The target is an RNase III domain-containing protein from the Agaricineae fungi, and the sequence shown may be just one domain of it. Its binding site is mainly helical, with an adjoining loop.

Target: MQRSVVALIHSRDFSFALPPLTQRAWPMLCDDLDRERLEFLGDALIGSAISEILFHCRPNEGPGFYTNARMVLVANSTFAHLMQKVGLFELCGTAKKAGDAFETVLAAFHHEFGPQAFQTYLRKSFSPLIESVGSACDRYQCV

The binder is a 113-residue nanobody. Both chains are numbered sequentially, without an antibody numbering scheme.

Starting design: QVQLQESGGGLVQPGGSLRLSCAASGTDIALLAIGWYRQAPGKERELVASIVLFTLIKYAESVEGRFTISRDNVKNTLYLQMNSLKPEDTAMYYCRDYTTKSWGQGTQVTVSS

Folding the sequences together gives this model.
């Protein structure tokens, strides 16, 4: 559930870092249109990567679980909490701007380093959050 | 990591102007998100102005319209142009990127008759 993910993000045991970029990203990030294009791309790329991780990590679940888990994991509010964890929320000002900035940075990372590096980064960074969502769902299943 | 050095503070009369500089050593990714902070005596530090992704500019309400943040990517320098200065702007001013955990020495701005 969303509450469990947010609690994990802010816990002492959770660490998070934005992906590395080099100066090669600066030309696109300096251009207004390219930033908007990166933001648009990042939204889709993150959703696709999270869907693939869920598919492989939770093979015994159905699409209803995948849809609900993805909805929480790729929500703008989730991205804003991650940006708060790295100390950038106050610089962005709002949850929307923080989420848009997160998507833009991840798209720039994908553009510079390719889809394999992007998938590996998301698997590593989001695995604890995916476990948190899975554990919450398991707790609500009566046996 | 980036090393940042503030300069350009001083004593100025109310209504005057100053331009603060923040020189960065390198062109590190840490400069993706950078801002100016200030701390007045006996008060907590506050964000004054920031730039994220070269375009998301935010100002504290108390300085909006009077201060202008800018960045020279060639010189790798962040600027804060402070116009129409008030005694309330008296503080130690710091620049800081999103990865920096410690505060440097800063540059003092004093607005007084």
């Amino acid at each position: 559930m969303q509450r469990s993910v947010v609690a994990l993000i802010h816990s002492r045991d959770f660490s998070f870092a934005l992906p590395p970029l080099t100066q090669r990203a600066w030309p696109m990030l300096c251009d207004d249109l390219d930033r908007e294009r990166l933001e648009f791309l990042g939204d889709a790329l993150i959703g696709s990567a999270i869907s693939e991780i869920l598919f492989h990590c939770r093979p015994n679940e159905g699409p209803g679980f995948y849809t609900n888990a993805r909805m929480v994991l790729v929500a703008n509010s989730t991205f804003a909490h991650l940006m708060q964890k790295v100390g950038l929320f106050e610089l962005c000002g709002t949850a929307k701007k923080a989420g848009d900035a997160f998507e833009t940075v991840l798209a720039a990372f994908h553009h510079e380093f390719g889809p394999q590096a992007f998938q590996t980064y998301l698997r590593k960074s989001f695995s604890p959050l995916i476990e948190s969502v899975g554990s919450a769902c398991d707790r609500y299943q009566c046996v | 990591q980036v090393q940042l050095q503030e300069s350009g503070g001083g004593l100025v009369q109310p209504g005057g102007s100053l331009r603060l500089s923040c020189a960065a050593s390198g062109t590190d990714i840490a400069l993706l998100a950078i801002g100016w902070y200030r701390q007045a005596p006996g008060k907590e530090r506050e964000l004054v102005a920031s730039i994220v992704l070269f375009t998301l500019i935010k100002y504290a309400e108390s300085v909006e319209g009077r201060f202008t943040i800018s960045r020279d990517n060639v010189k790798n320098t962040l600027y804060l142009q402070m116009n129409s200065l008030k005694p309330e702007d008296t503080a130690m001013y710091y620049c800081r990127d999103y990865t920096t955990k410690s505060w440097g020495q800063g540059t003092q701005v004093t607005v007084s008759s």

All structures and outcomes here are computed, and none is measured in a laboratory. Each variant is built on the incumbent, the best design so far, and compared with it.

## Variant 1: T55V/Y98D

This pair ranks worse than the starting design. In the binder, Thr55 of CDR2 hydrogen-bonds to target Arg35, and Tyr98 of CDR3 rests on target Leu88. Valine cannot make that side-chain bond, and aspartate brings charge to a nonpolar contact. No reliable pose emerges, and either substitution could be responsible.

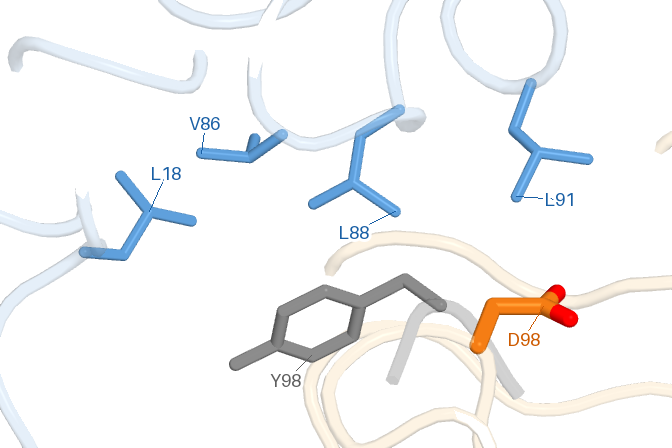
Y98D beside target Leu18, Val86, Leu88 and Leu91, with the old side chain gray, the new one orange and the target's residues blue. Dashes in these pictures mark polar contacts in a single prediction; a bond that most other predictions lack is treated as absent in the text.

## Variant 2: F54W

F54W comes out far behind in the prediction. The binder's Phe54, in CDR2, lies against target Trp26, Leu29 and Cys30. With tryptophan the binder has no dependable placement, perhaps because the larger ring is hard to accommodate in this design.

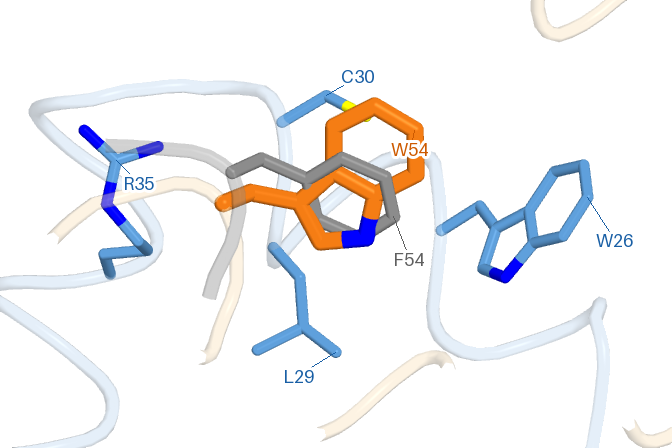
F54W with target Trp26, Leu29, Cys30 and Arg35.

## Variant 3: A33L/I34W

Predicted affinity is lower for these two CDR1 substitutions. The binder's Ala33 touches target Leu88, while its Ile34 has no consistent partner on the target. Both replacements add bulk, and the pose becomes uncertain. Crowding at the interface or within the nanobody is plausible.

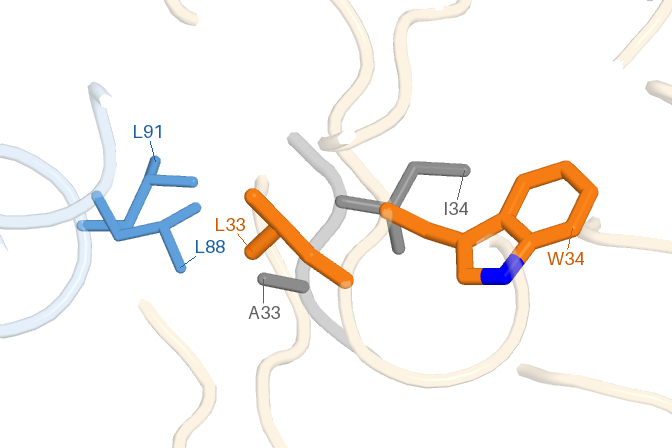
A33L/I34W near target Leu88 and Leu91.

## Variant 4: L32I

L32I ranks far better and becomes the incumbent. In CDR1, the binder's Leu32 only grazes target Val105, whereas isoleucine lightly touches target Leu18, Leu21, Trp26, Leu88 and Val105. Binder Ala30 gains contact with target Thr22 and Trp26, although framework Leu47 leaves target Leu91. Isoleucine branches closer to the backbone, which may seat the loop better on this hydrophobic surface.

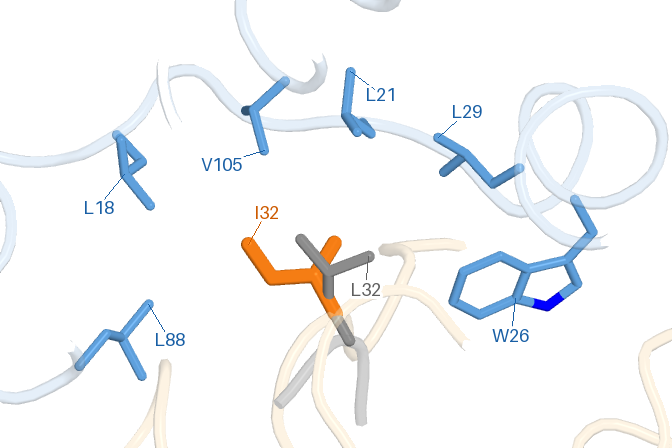
L32I among target Leu18, Leu21, Trp26, Leu29, Leu88 and Val105.

## Variant 5: F54W

With Ile32 in place, F54W gives a much poorer predicted binder. The ring keeps target Leu29 but trades Trp26 and Cys30 for Arg35 and Thr104. Binder Leu53 loses target Leu29 and Thr104, and binder Ser50 loses target Leu91. Despite new contacts elsewhere, the larger ring seems to displace its CDR2 neighbors here.

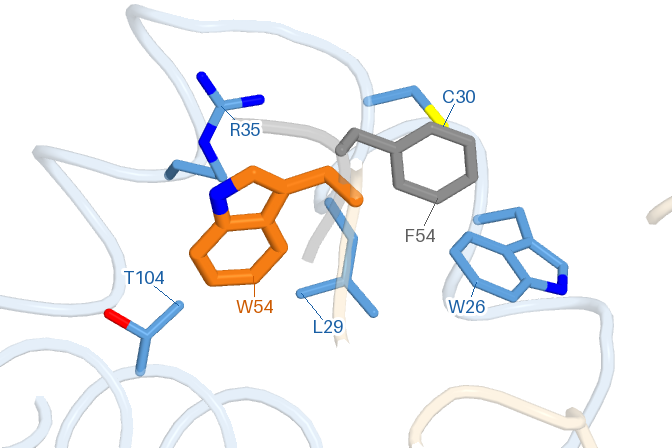
F54W with target Trp26, Leu29, Cys30, Arg35 and Thr104.

## Variant 6: S50T/L56S

Together these CDR2 substitutions are predicted to be very harmful. The binder's Ser50 contacts target Leu91, and its Leu56 lies on target Cys92 and Lys97. Threonine adds a methyl group at one position while serine removes nonpolar surface at the other. No convincing pose remains, and the two effects cannot be separated.

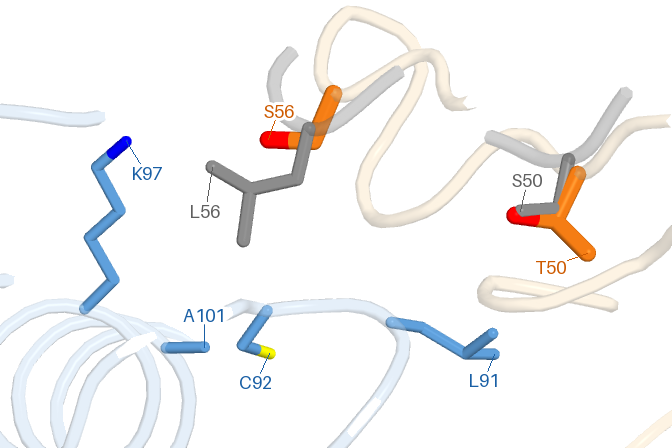
S50T/L56S near target Leu91, Cys92, Lys97 and Ala101.

## Variant 7: L56I

L56I is predicted to be harmless but no improvement, so it is not kept. The binder's isoleucine retains target Cys92 and gives up Lys97, which suggests that the lysine contact is dispensable.

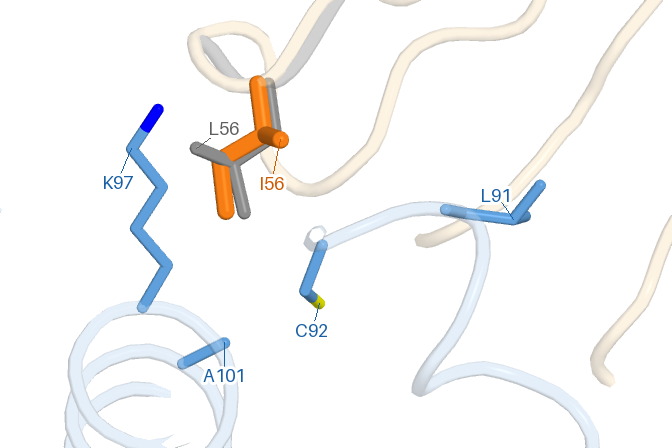
L56I near target Leu91, Cys92, Lys97 and Ala101.

## Variant 8: L31A

L31A comes out behind in the prediction. In CDR1, the binder's Leu31 only brushes target Trp26, and alanine actually makes fuller contact with it. Binder Tyr98 exchanges target Leu91 for Leu18, while binder Leu47 regains target Leu91. These contacts do not clearly explain the decline.

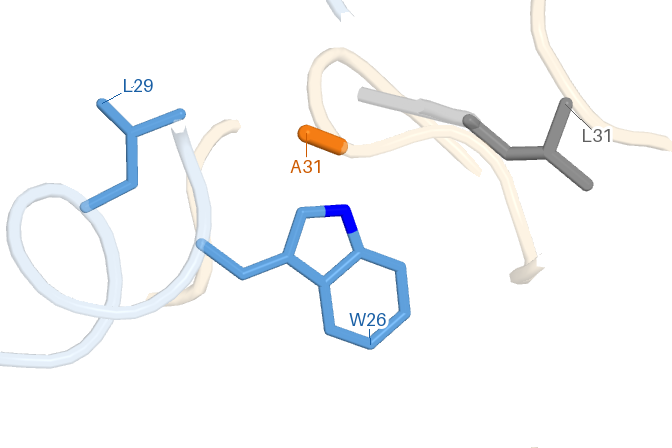
L31A beside target Trp26 and Leu29.

## Variant 9: Y98F

Y98F is a better predicted binder and is carried forward. The CDR3 ring lies on target Leu88 and Leu91 both before and after, and framework Asn73 loses contact with target Trp26. The gain may come from removing a polar hydroxyl from beside two leucines while preserving the ring.

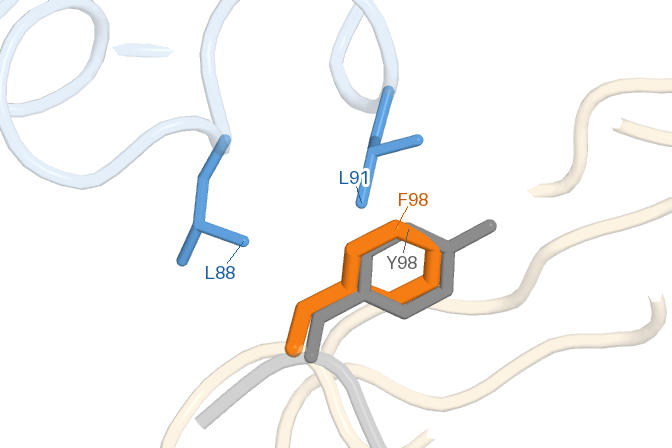
Y98F against target Leu88 and Leu91.

## Variant 10: V52G

Predicted affinity is far lower with V52G. The binder's Val52, in CDR2, presses against target Leu91. Glycine removes that side chain and frees the backbone, and either effect could explain why no reliable pose is found.

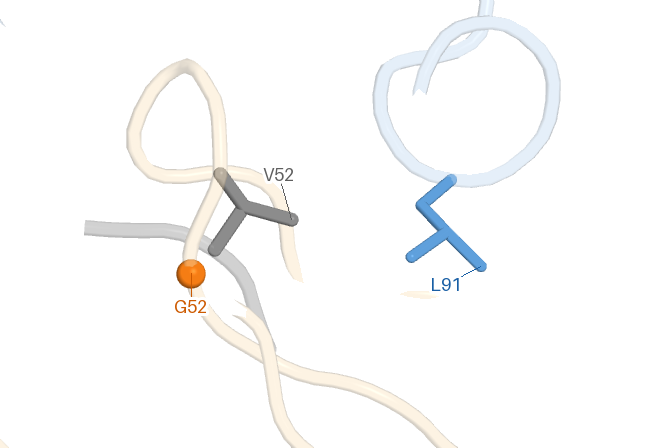
V52G near target Leu91, with the variant laid onto the earlier design's pose.

## Variant 11: F54W/T55I

This CDR2 pair ranks far worse. In the incumbent, Phe54 covers target Trp26, Leu29 and Cys30, and Thr55 rests on target Arg35. The variant enlarges the ring and removes the neighboring hydroxyl, and its placement is uncertain. F54W has already done badly alone, so the cost of T55I is unknown.

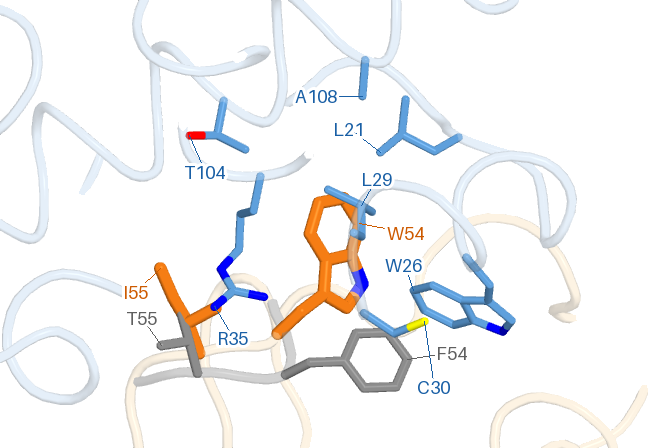
F54W/T55I laid onto the earlier design's pose, with target Leu21, Trp26, Leu29, Cys30, Arg35, Thr104 and Ala108.

## Variant 12: I32P

I32P falls far behind in the prediction. The binder's Ile32 now sits against target Val105. Proline has less reach, lacks a backbone NH and restricts the loop's shape, any of which might account for the loss of a dependable pose.

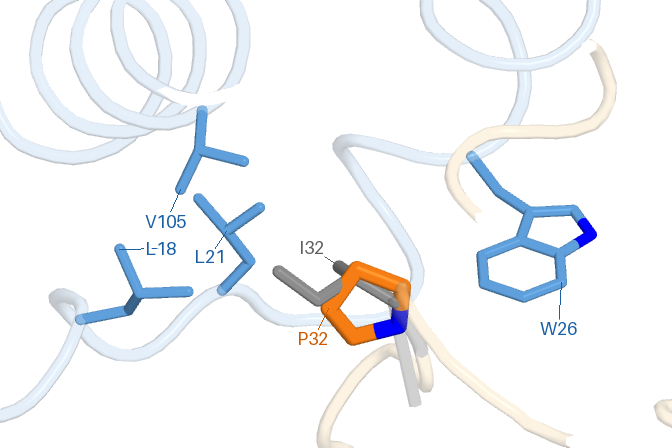
I32P among target Leu18, Leu21, Trp26 and Val105.

## Variant 13: I29V

I29V ranks about the same, and the incumbent stands. In CDR1, the binder's Ile29 skims target Leu21, Thr22 and Gln23. Valine still skims Leu21 and Gln23, and framework Asn76 picks up target Trp26. So peripheral a side chain can apparently spare a carbon.

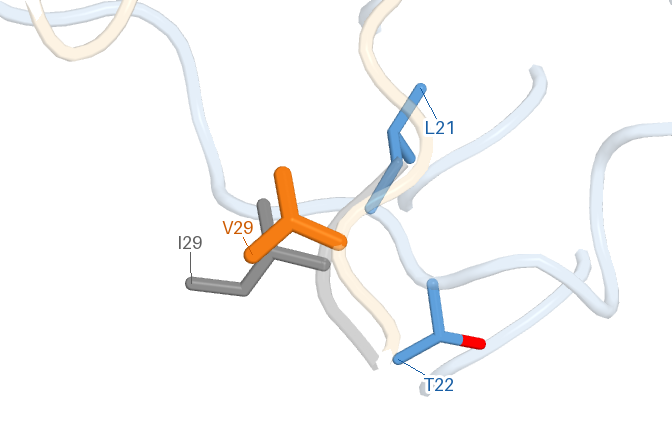
I29V beside target Leu21 and Thr22.

## Variant 14: L53F

L53F is predicted to be strongly harmful. The binder's Leu53, in CDR2, nestles among target Leu29, Ala101, Thr104 and Val105. Phenylalanine is also hydrophobic, yet yields no trustworthy pose. The pocket probably suits a branched aliphatic group better than a broad, rigid ring.

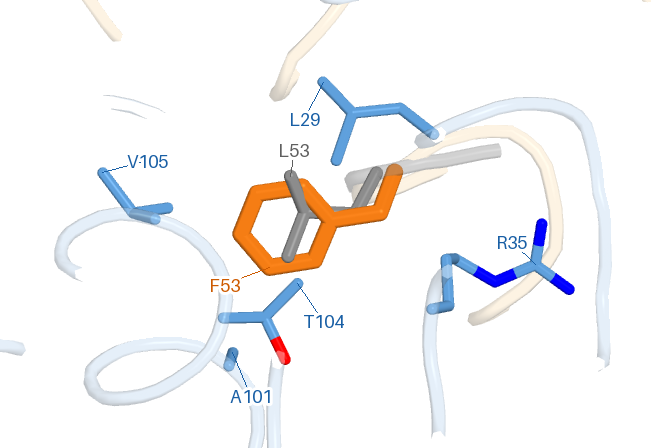
L53F with target Leu29, Arg35, Ala101, Thr104 and Val105.

## Variant 15: I29S/L56I

The pair comes out ahead in the prediction and becomes the incumbent. Binder Ser29 skims target Leu21, Thr22 and Gln23 as isoleucine did, and binder Ile56 again keeps target Cys92 without Lys97. Around target Trp26, binder Ala30 exchanges packing for a backbone hydrogen bond, binder Arg71 withdraws, and binder Asn76 arrives from target Gln23.

A small resettling of CDR1 may be the benefit. L56I was neutral in an earlier design, but I29S has not been tested alone, so the credit stays with the pair.

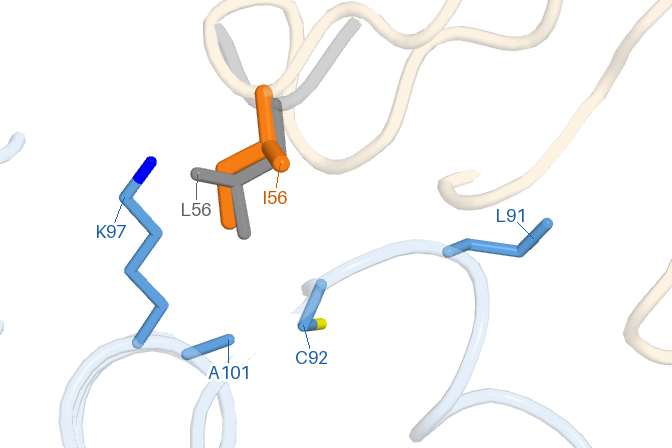
L56I near target Leu91, Cys92, Lys97 and Ala101.

## Variant 16: F54W

On this incumbent, F54W leaves predicted affinity about unchanged and is not adopted. Tryptophan now keeps the phenylalanine's partners, target Trp26, Leu29 and Cys30, while binder Ala30 loses target Thr22. Tolerance of the larger ring appears to depend on the rest of the binder, so an outcome in one design need not transfer to another.

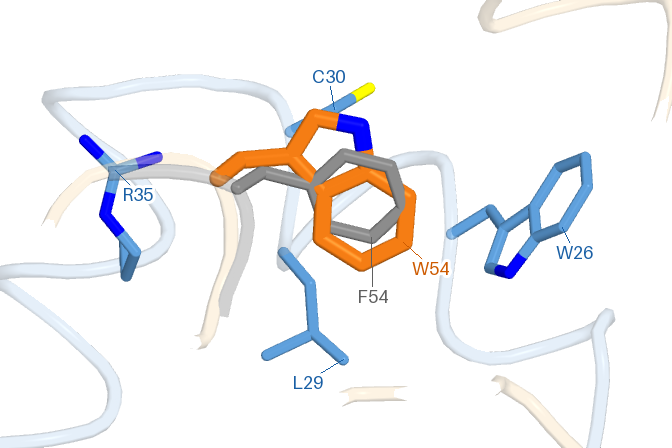
F54W with target Trp26, Leu29, Cys30 and Arg35.

## Variant 17: T55P

T55P is a poorer predicted binder. Proline still touches target Arg35 but cannot make threonine's hydrogen bond. Binder Phe54 loses target Trp26, and CDR1 gives up the backbone hydrogen bonds from Thr27 and Ala30 while gaining one from Ser29. Both the missing hydroxyl and a constrained CDR2 backbone may contribute.

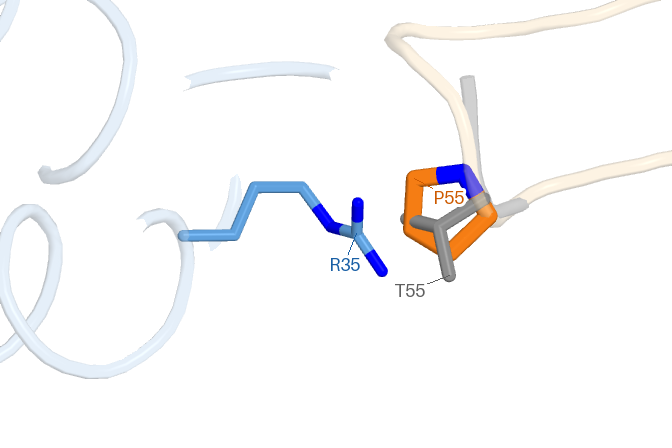
T55P beside target Arg35.

## Variant 18: A33S/F98M

These substitutions rank far worse. Binder Ser33 keeps alanine's contact with target Leu88 but brings a hydroxyl to it, while binder Met98 holds target Leu91 and loses Leu88. Among other shifts, binder Leu53 leaves target Leu29, and the hydrogen bond from binder Ala30 to target Trp26 disappears. Poorer nonpolar cover of Leu88 is a plausible cause, to which either substitution could contribute.

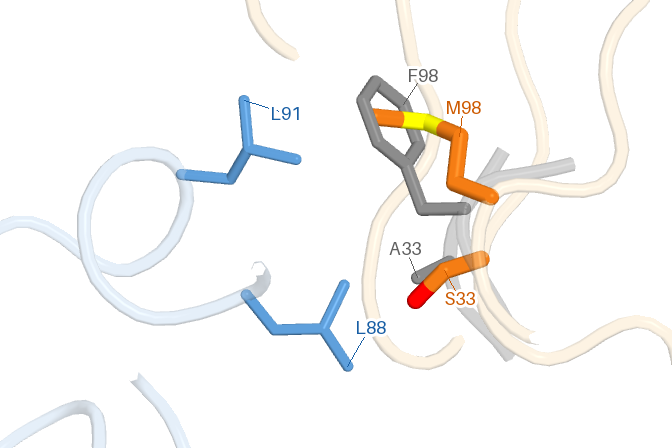
A33S/F98M against target Leu88 and Leu91.

## What the predictions favor

The best design is variant 15, which carries I29S/L32I/L56I/Y98F. It ranks far better than the start, and its interface is predicted with confidence.

Final design: QVQLQESGGGLVQPGGSLRLSCAASGTDSALIAIGWYRQAPGKERELVASIVLFTIIKYAESVEGRFTISRDNVKNTLYLQMNSLKPEDTAMYYCRDFTTKSWGQGTQVTVSS

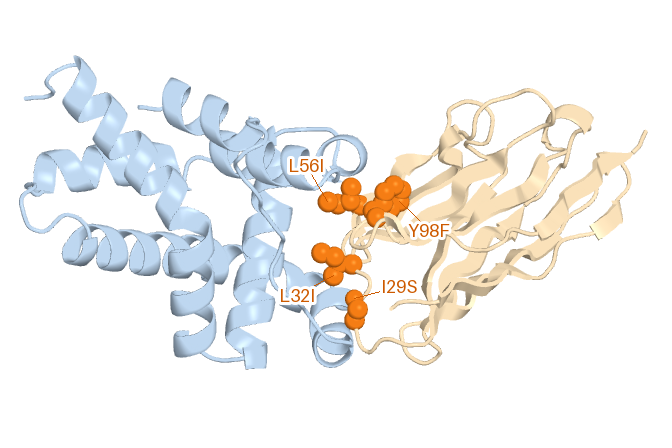
The final complex, with the target pale blue, the binder pale orange and the side chains that differ from the start as orange spheres.

The predictions favor closely fitted hydrophobic side chains at the center of the interface. The binder's Ile32 meets target Val105, and its Leu53 fills the pocket at target Leu29, Ala101, Thr104 and Val105. Binder Phe54 covers target Trp26, Leu29 and Cys30, where tryptophan at best breaks even. Target Leu88 and Leu91 are served by the binder's small Ala33 and Ser50, its branched Val52 and its hydroxyl-free Phe98. Leucine is preferred to alanine at binder position 31.

Polar contacts complete the modelled interface. Binder Thr55 hydrogen-bonds to target Arg35, binder Lys58 to the backbone of target Glu90, and the CDR1 backbone to target Leu21, Gln23 and Trp26. Binder positions 29 and 56 allow some variation, with serine and isoleucine favored as a pair.

The predictions argue against proline at binder position 32 or 55, glycine at 52 and phenylalanine at 53. Added bulk at 33 and 34, and polar or charged groups facing target Leu88, also look unfavorable, though that evidence comes mostly from paired substitutions.